# Reshaping a nanobody against CutA

The target is the bacterial divalent-cation tolerance protein CutA.

Target sequence: MAHALVITTTDSADVAGQLAEAAVRERLAACAQVLGPVTSTYRWQGRVETAQEFQVHFKTARPDELIAHLGAAHPYDEPELISVPITGGSPGYLAWLTAESGA

Starting nanobody, numbered sequentially along its chain: EVQLVESGGGLVQAGGSLGLSCSASGLTVSDYAMGWYRQAPGKQREFVARIKSNGYTIYADTVKGRFTISRDNAKNTVYLQMNSLKPEDTAVYYCSSHRGSYGAYWGQGTLVTVSS

This is the structural model for those sequences.
């Protein structure tokens, strides 16, 4: 059983909310949390830049299927889209996570 | 050198329609997530619409059902058809190009004014 935190980032709170809502509606995630604004610092065209962005944190028992869905739905072609394994948690929460994001 | 050049902005009455174009050079629009953002005076730039390289489209909730993004690959051009315009749609509209999570190419913008 692969419980995971999946993280993606976008520059629009509206789009972040859309991604969160769709993933939960499709039962690809049990929960999605929109965090932000955050200040992202990165290198672009040889310069260090900053941007205001929003993160979405998804809790899921189906990380691979969720990642495929998010890649298709995300406004960027190659978005920040990573999976972090959940190595433990309260049994009731993990059971709920499985029930609400299981096939 | 990548250039994105917007055109089609102007003054339009509420309820009217207006079509914007973004001509690209130095990149192929079908290889990028191309999009439209807008910035009203005194406000932060906000997302409007995007068309991904695979053709999937995404809209801000405030414009769904009224705005349509499309592209013409042969002309290397992206369009934004704006219908049922409202005074709150008044803004400078910017074309953008994203390939990865960070960094973008931007046009200089075209002003759309929607009068009551």
């Amino acid at each position: 059983m692969a419980h995971a935190l999946v993280i993606t980032t976008t520059d629009s709170a509206d789009v972040a909310g859309q991604l969160a809502e769709a993933a939960v509606r499709e039962r690809l995630a049990a929960c999605a949390q929109v965090l932000g604004p955050v200040t992202s610092t990165y290198r672009w065209q040889g310069r260090v830049e900053t941007a205001q962005e929003f993160q979405v944190h998804f809790k899921t028992a189906r990380p691979d299927e969720l990642i495929a869905h998010l890649g298709a739905a995300h406004p960027y072609d190659e978005p920040e889209l990573i999976s972090v394994p959940i190595t433990g948690g309260s049994p009731g929460y993990l059971a709920w996570l499985t029930a609400e994001s299981g096939a | 050198e990548v250039q994105l050049v917007e055109s089609g902005g102007g003054l339009v009455q509420a309820g009217g329609s207006l079509g914007l174009s973004c001509s690209a050079s130095g990149l192929t629009v079908s290889d990028y997530a191309m999009g439209w953002y807008r910035q009203a005076p005194g406000k932060q730039r906000e997302f409007v619409a995007r068309i991904k390289s695979n053709g999937y489209t995404i809209y801000a909730d405030t414009v769904k059902g009224r705005f349509t993004i499309s592209r013409d690959n042969a002309k290397n051009t992206v369009y934004l058809q704006m219908n049922s315009l409202k005074p709150e749609d008044t803004a400078v509209y910017y074309c953008s190009s994203h390939r990865g999570s960070y960094g973008a190419y931007w046009g200089q913008g075209t002003l759309v004014t929607v009068s009551s």

All structures and binding effects described here are computed predictions, not measurements.

## The three binding loops

The first mutant puts hydrophobic side chains into the nanobody's loops: A33I in CDR1, and H98F, S101L and G103I in CDR3. The original residues have no assignable contacts, because the starting design has no reliable position on CutA. The mutant is a poorer predicted binder. It also fails to settle on the target, and the starting design remains the running best.

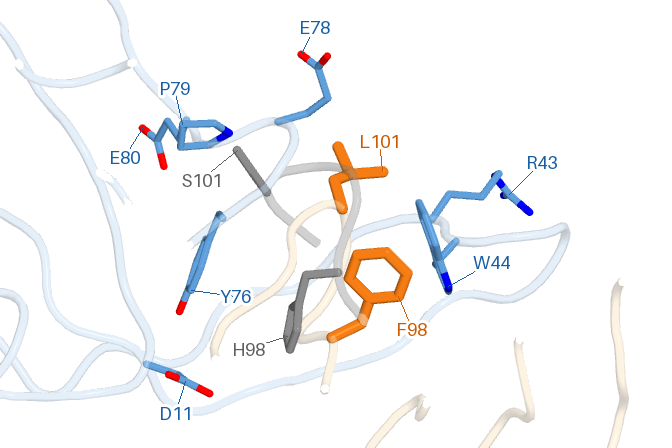
S101L and H98F near target D11, W44 and Y76, with old side chains in gray, new ones in orange and target residues in blue. These views use one predicted model apiece and draw its polar contacts as dashes; the discussion ignores those that don't recur across predictions.

A33N, Y59L, S101W and Y102K alter all three loops, again at positions without known partners. The modelled interaction gets weaker. With no dependable placement before or after, contacts cannot explain why.

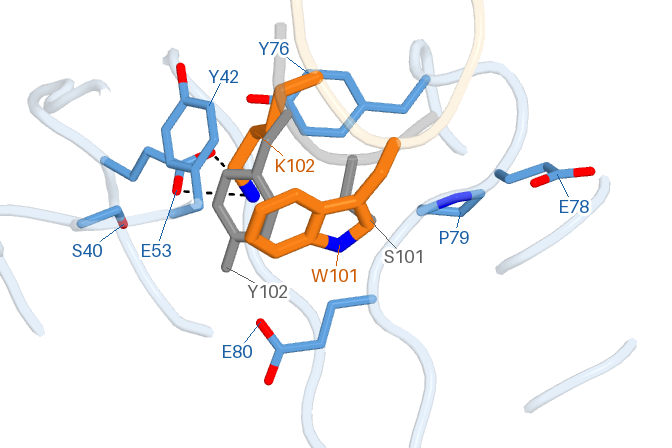
Y102K and S101W with target Y42, E53 and Y76.

S53T adds a methyl group in CDR2, while G100R adds a long, positive side chain in CDR3. Neither original residue has a defined contact. The pair is predicted to be harmless but no help. The nanobody's position stays uncertain, and neither replacement is kept.

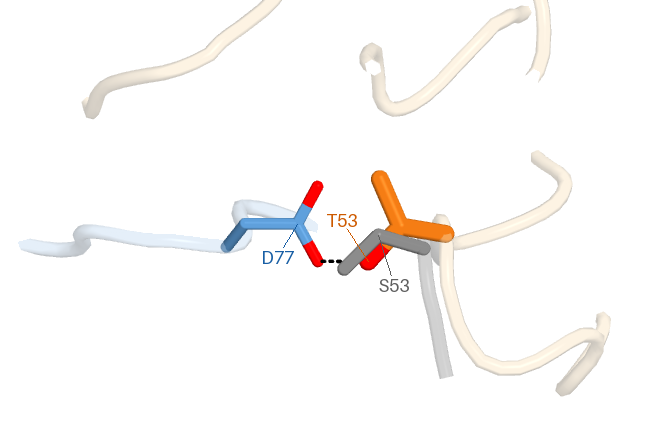
S53T beside target D77.

K52Y and Y56W put larger aromatic side chains at two CDR2 positions whose partners are likewise undefined. Together they are predicted to impair binding. No trustworthy complex emerges to suggest a cause.

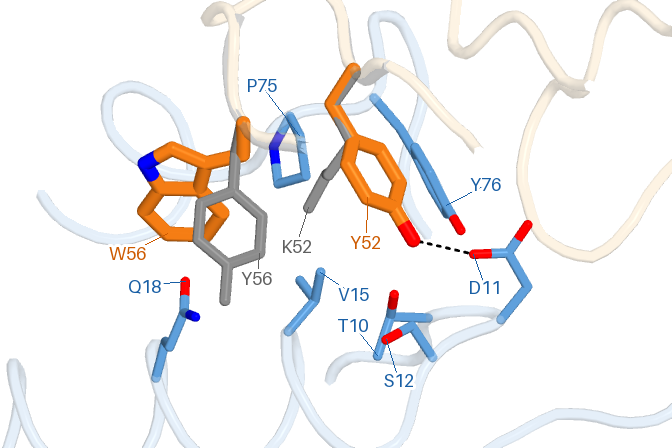
K52Y and Y56W near target V15, P75 and Y76, with the old binder laid onto the new pose.

A33S adds a hydroxyl to CDR1, while H98R, R99Y and G100R rearrange the charges and rings of CDR3, all at positions without assigned contacts. This mutant is a better predicted binder and becomes the running best.

A defined complex now appears. Binder S33 hydrogen-bonds to the backbone of target P75 and, through its own backbone, to target D77. Binder R98 forms a salt bridge with target D11 and rests against target Y76. Binder Y99 lies along target D77 and E78, bonding backbone to backbone, while binder R100 only grazes target Y76 and E78. Charge pairing and backbone bonds probably fix the loops on this acidic surface, though no single replacement can take the credit.

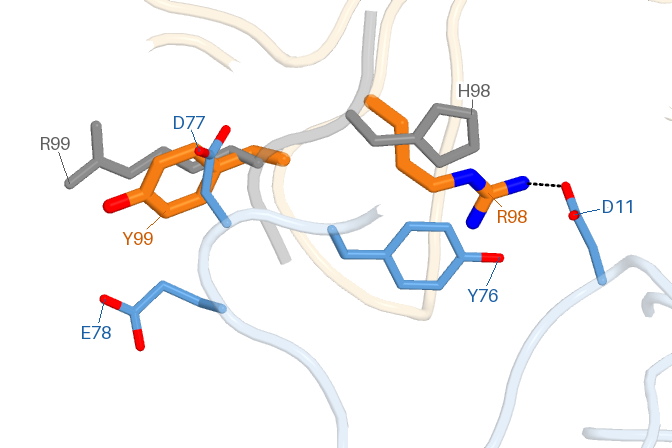
R99Y and H98R with target D11, Y76, D77 and E78.

## Around the target loop from P75 to E80

The next mutant combines S33N with G103R. Binder S33 bonds to target P75 and D77, and binder G103 brushes target Y42 and W44. The pair is predicted to be very harmful. The complex loses its definition, possibly because one or both sites lack room for a larger side chain.

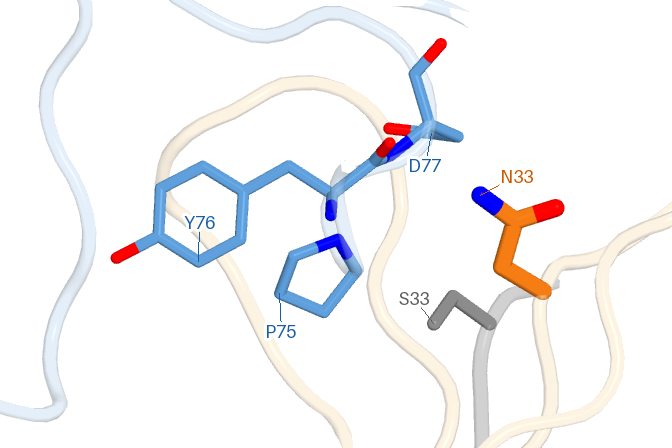
S33N beside target P75, Y76 and D77.

R98I, S101F, G103A and Y105F make CDR3 more hydrophobic. Binder R98 pairs with target D11, and binder S101 touches target Y76 and bonds to the backbone of target E80. Binder G103 and Y105 both adjoin target W44, with the tyrosine also bonding to target Q45. The modelled interaction gets much weaker. No reliable arrangement survives, plausibly because several polar groups that orient the loop disappear together.

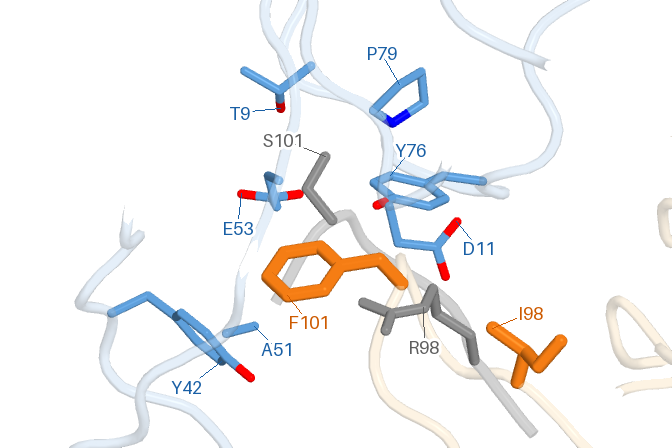
S101F and R98I near target D11, Y42 and Y76.

S53I, R98L, R100F and A104P come next. Binder S53 hydrogen-bonds to target D77 and binder R98 pairs with target D11, while binder R100 and A104 make only glancing contact. This is a far poorer predicted binder, with no settled position. Hydrocarbon side chains cannot reproduce those polar bonds, and proline may also distort CDR3.

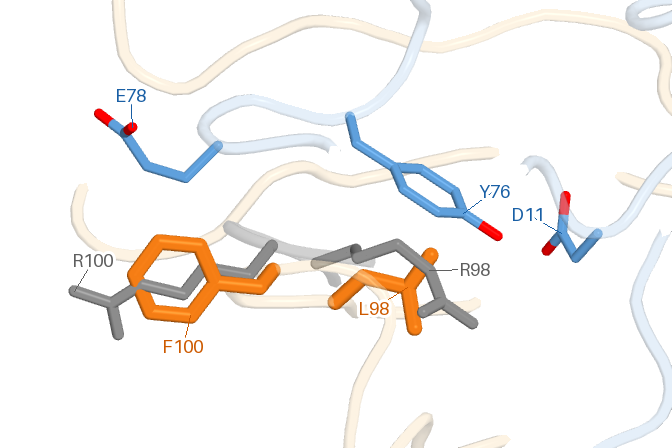
R98L and R100F with target D11, Y76 and E78.

## CDR2 and its neighbours

N54D and Y59H both fall in CDR2. Binder N54 has no lasting contact, and binder Y59 bonds through its backbone to target Q18. The replacements are predicted to improve binding, and both enter the running best. Binder H59 keeps the backbone bond, which needs no particular side chain, and binder D54 remains without a partner. Elsewhere, binder Y105 stops leaning on target Q45 but still bonds to it. These contacts do not explain the gain.

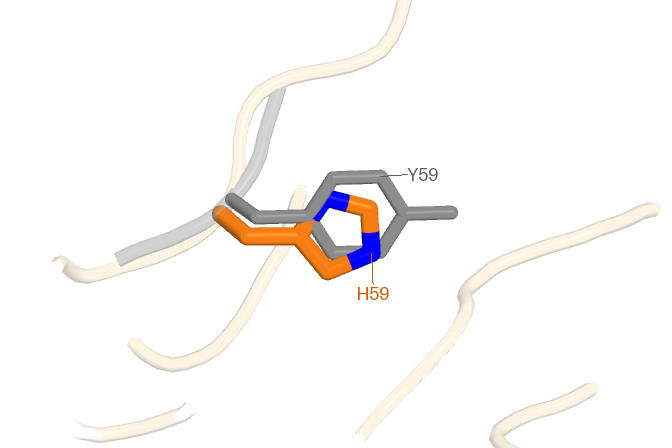
Y59H, with no target residue close enough to be drawn.

S53P and R98K replace the serine that bonds to target D77 and the arginine that meets target D11 and Y76. They are predicted to impair binding severely, and the placement becomes uncertain. Proline lacks both serine's hydroxyl and its backbone NH. Lysine keeps arginine's charge but not its flat guanidinium group, which suits carboxylates and aromatic rings alike. Either loss could be responsible.

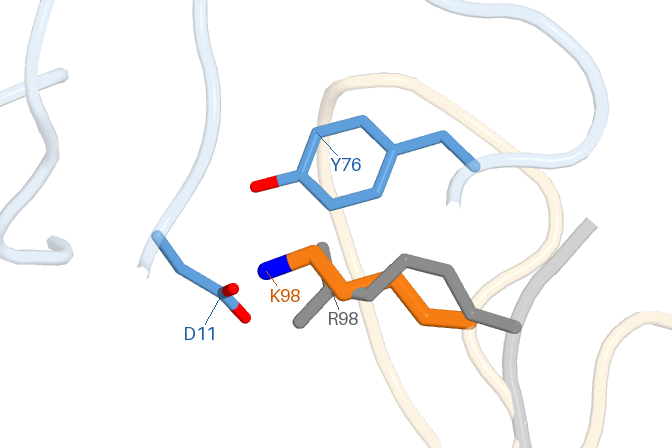
R98K beside target D11 and Y76.

## CDR3 and the target's aromatic strand residues

Another mutant carries D31F, R50K, Y99L and Y105S. Binder D31 skims target D77, and binder R50 rests on target P75. Binder Y99 follows target D77 and E78, while binder Y105 meets target W44 and Q45. The modelled interaction weakens sharply, leaving no clear binding mode. Removing two aromatic rings may cost important packing, although the other replacements could contribute.

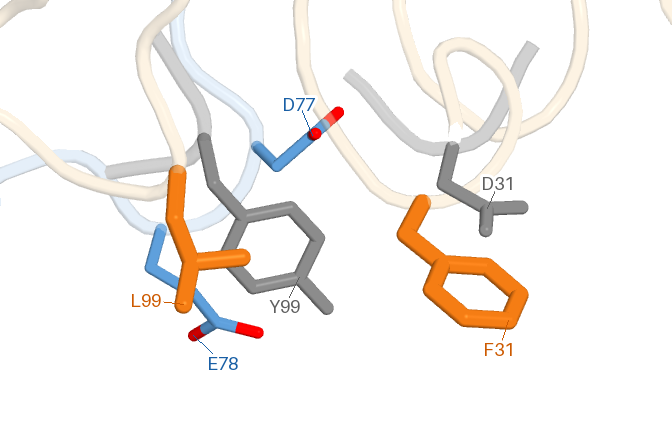
Y99L and D31F near target D77 and E78.

Y99L is now paired with G103V, changing the tyrosine along target D77 and E78 and the glycine beside target Y42 and W44. The result is a much poorer predicted binder that cannot be placed reliably. Leucine may be an inadequate substitute for the ring, or valine may restrict a bend that glycine allows.

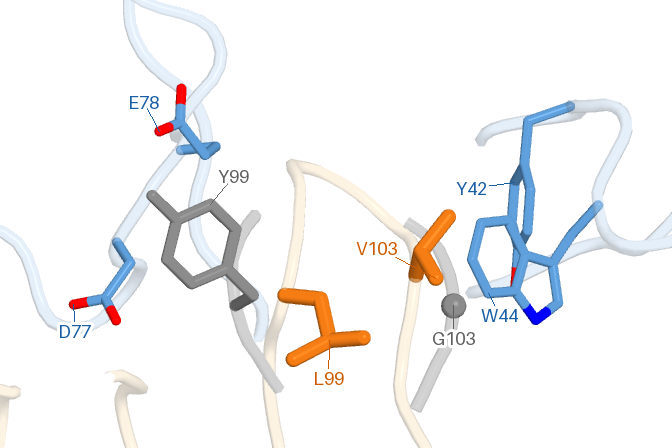
Y99L and G103V with target Y42, W44, D77 and E78.

S33Y enlarges the serine bonded to target P75 and D77. Its companion, Y102E, replaces a ring that sits against target S40, Y42 and E53 and bonds to target E80. The combination is predicted to be very harmful, and the defined complex is lost. Tyrosine may crowd the target loop, while glutamate would bring negative charge to an already acidic patch.

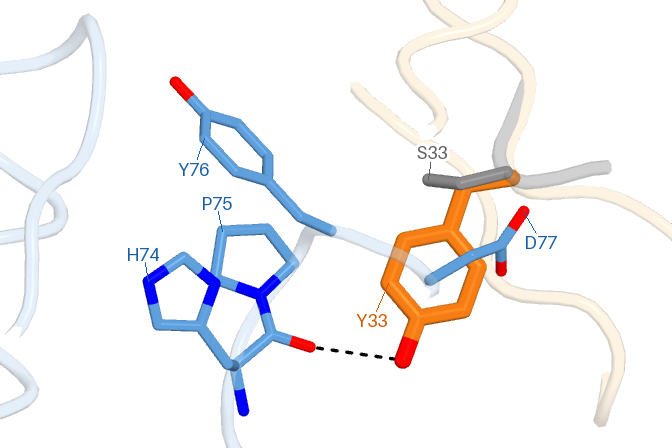
S33Y beside target H74, P75, Y76 and D77.

Y102K and G103N change that same binder ring and the adjoining glycine, which lightly contacts target Y42 and W44. The modelled interaction gets far weaker, with no dependable geometry. Lysine might seem suited to the nearby acids, but in this pairing positive charge apparently does not make up for losing the ring and the glycine.

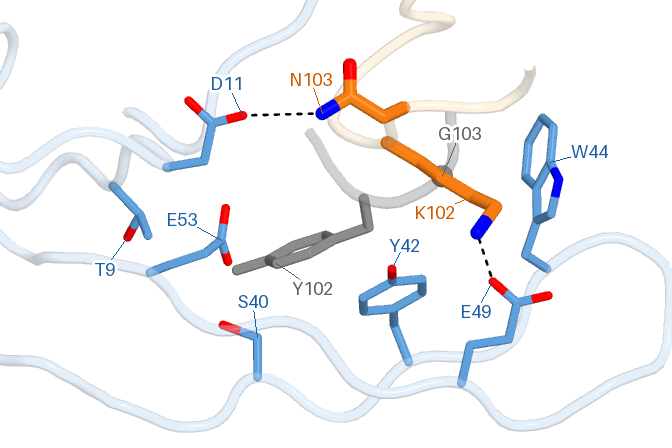
Y102K and G103N near target S40, Y42, W44 and E53.

Y99P and Y102G remove the tyrosine along target D77 and E78 and the one against target S40, Y42 and E53. This mutant is predicted to impair binding greatly. It finds no convincing position, perhaps because the loop loses aromatic surface while its backbone is stiffened in one place and loosened in another.

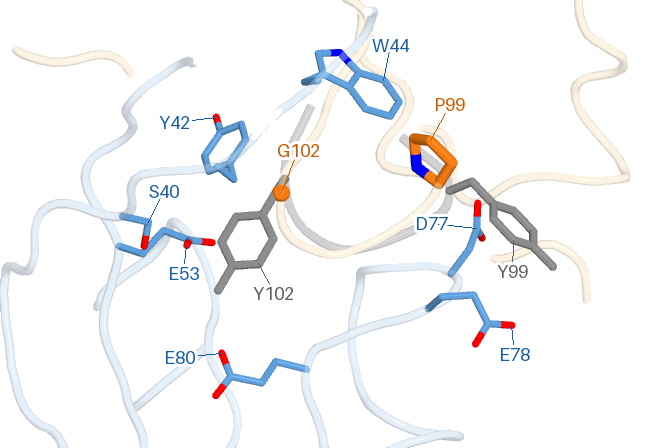
Y99P and Y102G with target Y42, E53, D77 and E78.

## The rim of the interface and target E78

T28L changes a CDR1 residue with no regular partner, and A104G removes a methyl group that just reaches target W44. The pair is predicted to be helpful and joins the running best.

Binder L28 still has no partner, and binder G104 still only grazes target W44, but nearby contacts shift. Binder Y99 gives up its backbone bonds to target D77 and E78 and its packing against the former, and now lies against target W44. Binder S101 gains a bond to the backbone of target E78, and binder Y102 bonds to target E53. Glycine's flexibility may let CDR3 reseat itself, though its effect is not isolated.

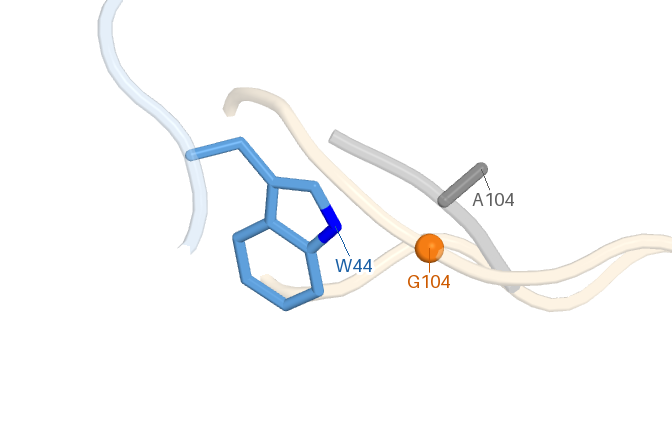
A104G beside target W44.

R50F and R100N each remove a positive charge. Binder R50 rests on target P75, while binder R100 now lies against target E78 and bonds to it backbone to backbone. The mutant is a far poorer predicted binder.

Binder F50 contacts target H74 and P75, but binder N100 hardly reaches target Y76 and E78. Although binder R98 and Y99 gain backbone bonds, binder K52 loses its contacts with target A72 and P75, and binder S53 loses its backbone bond to target D77. A loosened CDR2 and less attraction to the acidic surface probably outweigh the gains.

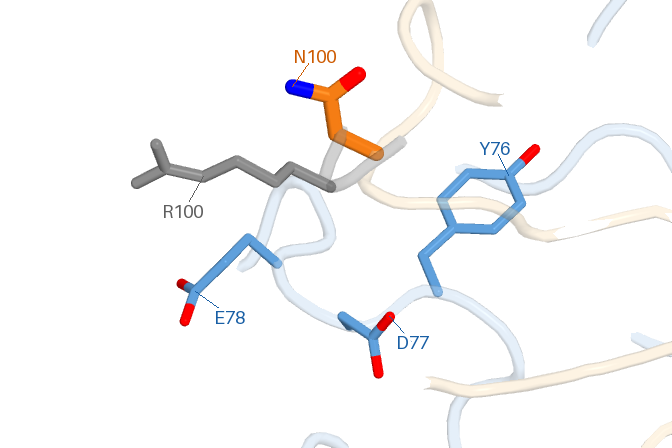
R100N near target Y76, D77 and E78.

V29I in CDR1 and T57A in CDR2 alter residues with no persistent target contact. The modelled interaction gets stronger, making this the running best. Neither new side chain engages CutA, but binder R50 and K52 now press against target Y76, and binder S101 gains a backbone-to-backbone bond with target E78. The benefit is probably indirect, through the shape of the loops.

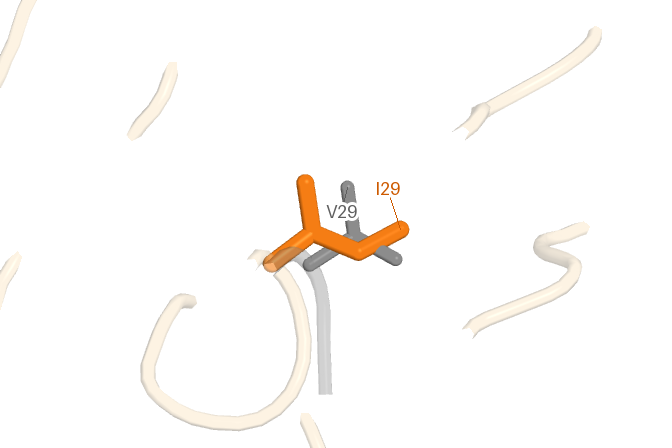
V29I, with no target residue near enough to be drawn.

D31E, Y99L, R100K and G103A are tried together. Binder D31 skims target D77, binder Y99 and R100 lie against target W44 and E78 respectively, and binder G103 brushes target Y42 and W44. The set is predicted to be very harmful.

Binder K100 keeps the contact with target E78 and binder A103 meets target W44. However, binder L99 leaves that tryptophan, and binder E31 has no steady partner. Target Y76 also loses its packing with binder K52 and its hydrogen bond to binder R98. Even fairly conservative replacements seem able, in combination, to disturb neighbouring contacts.

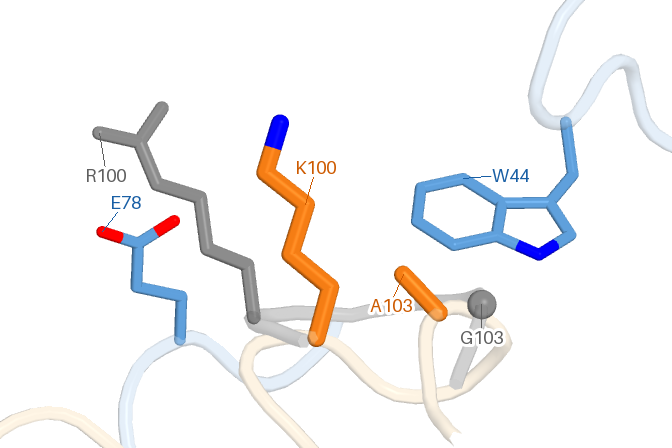
R100K and G103A with target W44 and E78.

## The interface as a whole

The best design overall comes from the V29I and T57A mutant and is a far better predicted binder than the start. It carries T28L, V29I, A33S, N54D, T57A, Y59H, H98R, R99Y, G100R and A104G, and its interface is modelled with confidence.

Final sequence: EVQLVESGGGLVQAGGSLGLSCSASGLLISDYSMGWYRQAPGKQREFVARIKSDGYAIHADTVKGRFTISRDNAKNTVYLQMNSLKPEDTAVYYCSSRYRSYGGYWGQGTLVTVSS

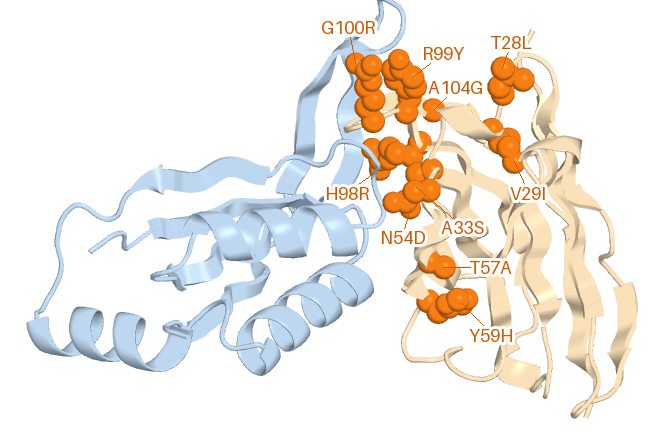
The final complex, with the target in pale blue, the binder in pale orange and side chains that differ from the start as orange spheres.

The predictions favor a binder that holds the target loop around P75, Y76 and D77 with polar groups. Small serines at binder positions 33 and 53 supply hydrogen bonds, while the long side chains of binder R50 and K52 cover the proline and tyrosine. Arginine at binder position 98 links target D11 and Y76, and binder R100 and S101 engage target E78.

Against the target's strands, the models favor aromatic rings: binder Y99 and Y105 on target W44, and binder Y102 on target S40, Y42 and E53. Binder Y37, F47 and I58, never varied, extend the interface over target D11, V15 and Q18.

The predictions argue against bulk at binder position 33, replacing binder R98 or G103, removing the CDR3 tyrosines, and trading polar anchors for hydrophobic side chains, although every such replacement is tested only alongside others. Once the central contacts are in place, the predictions favor keeping those residues and making modest changes around their edges.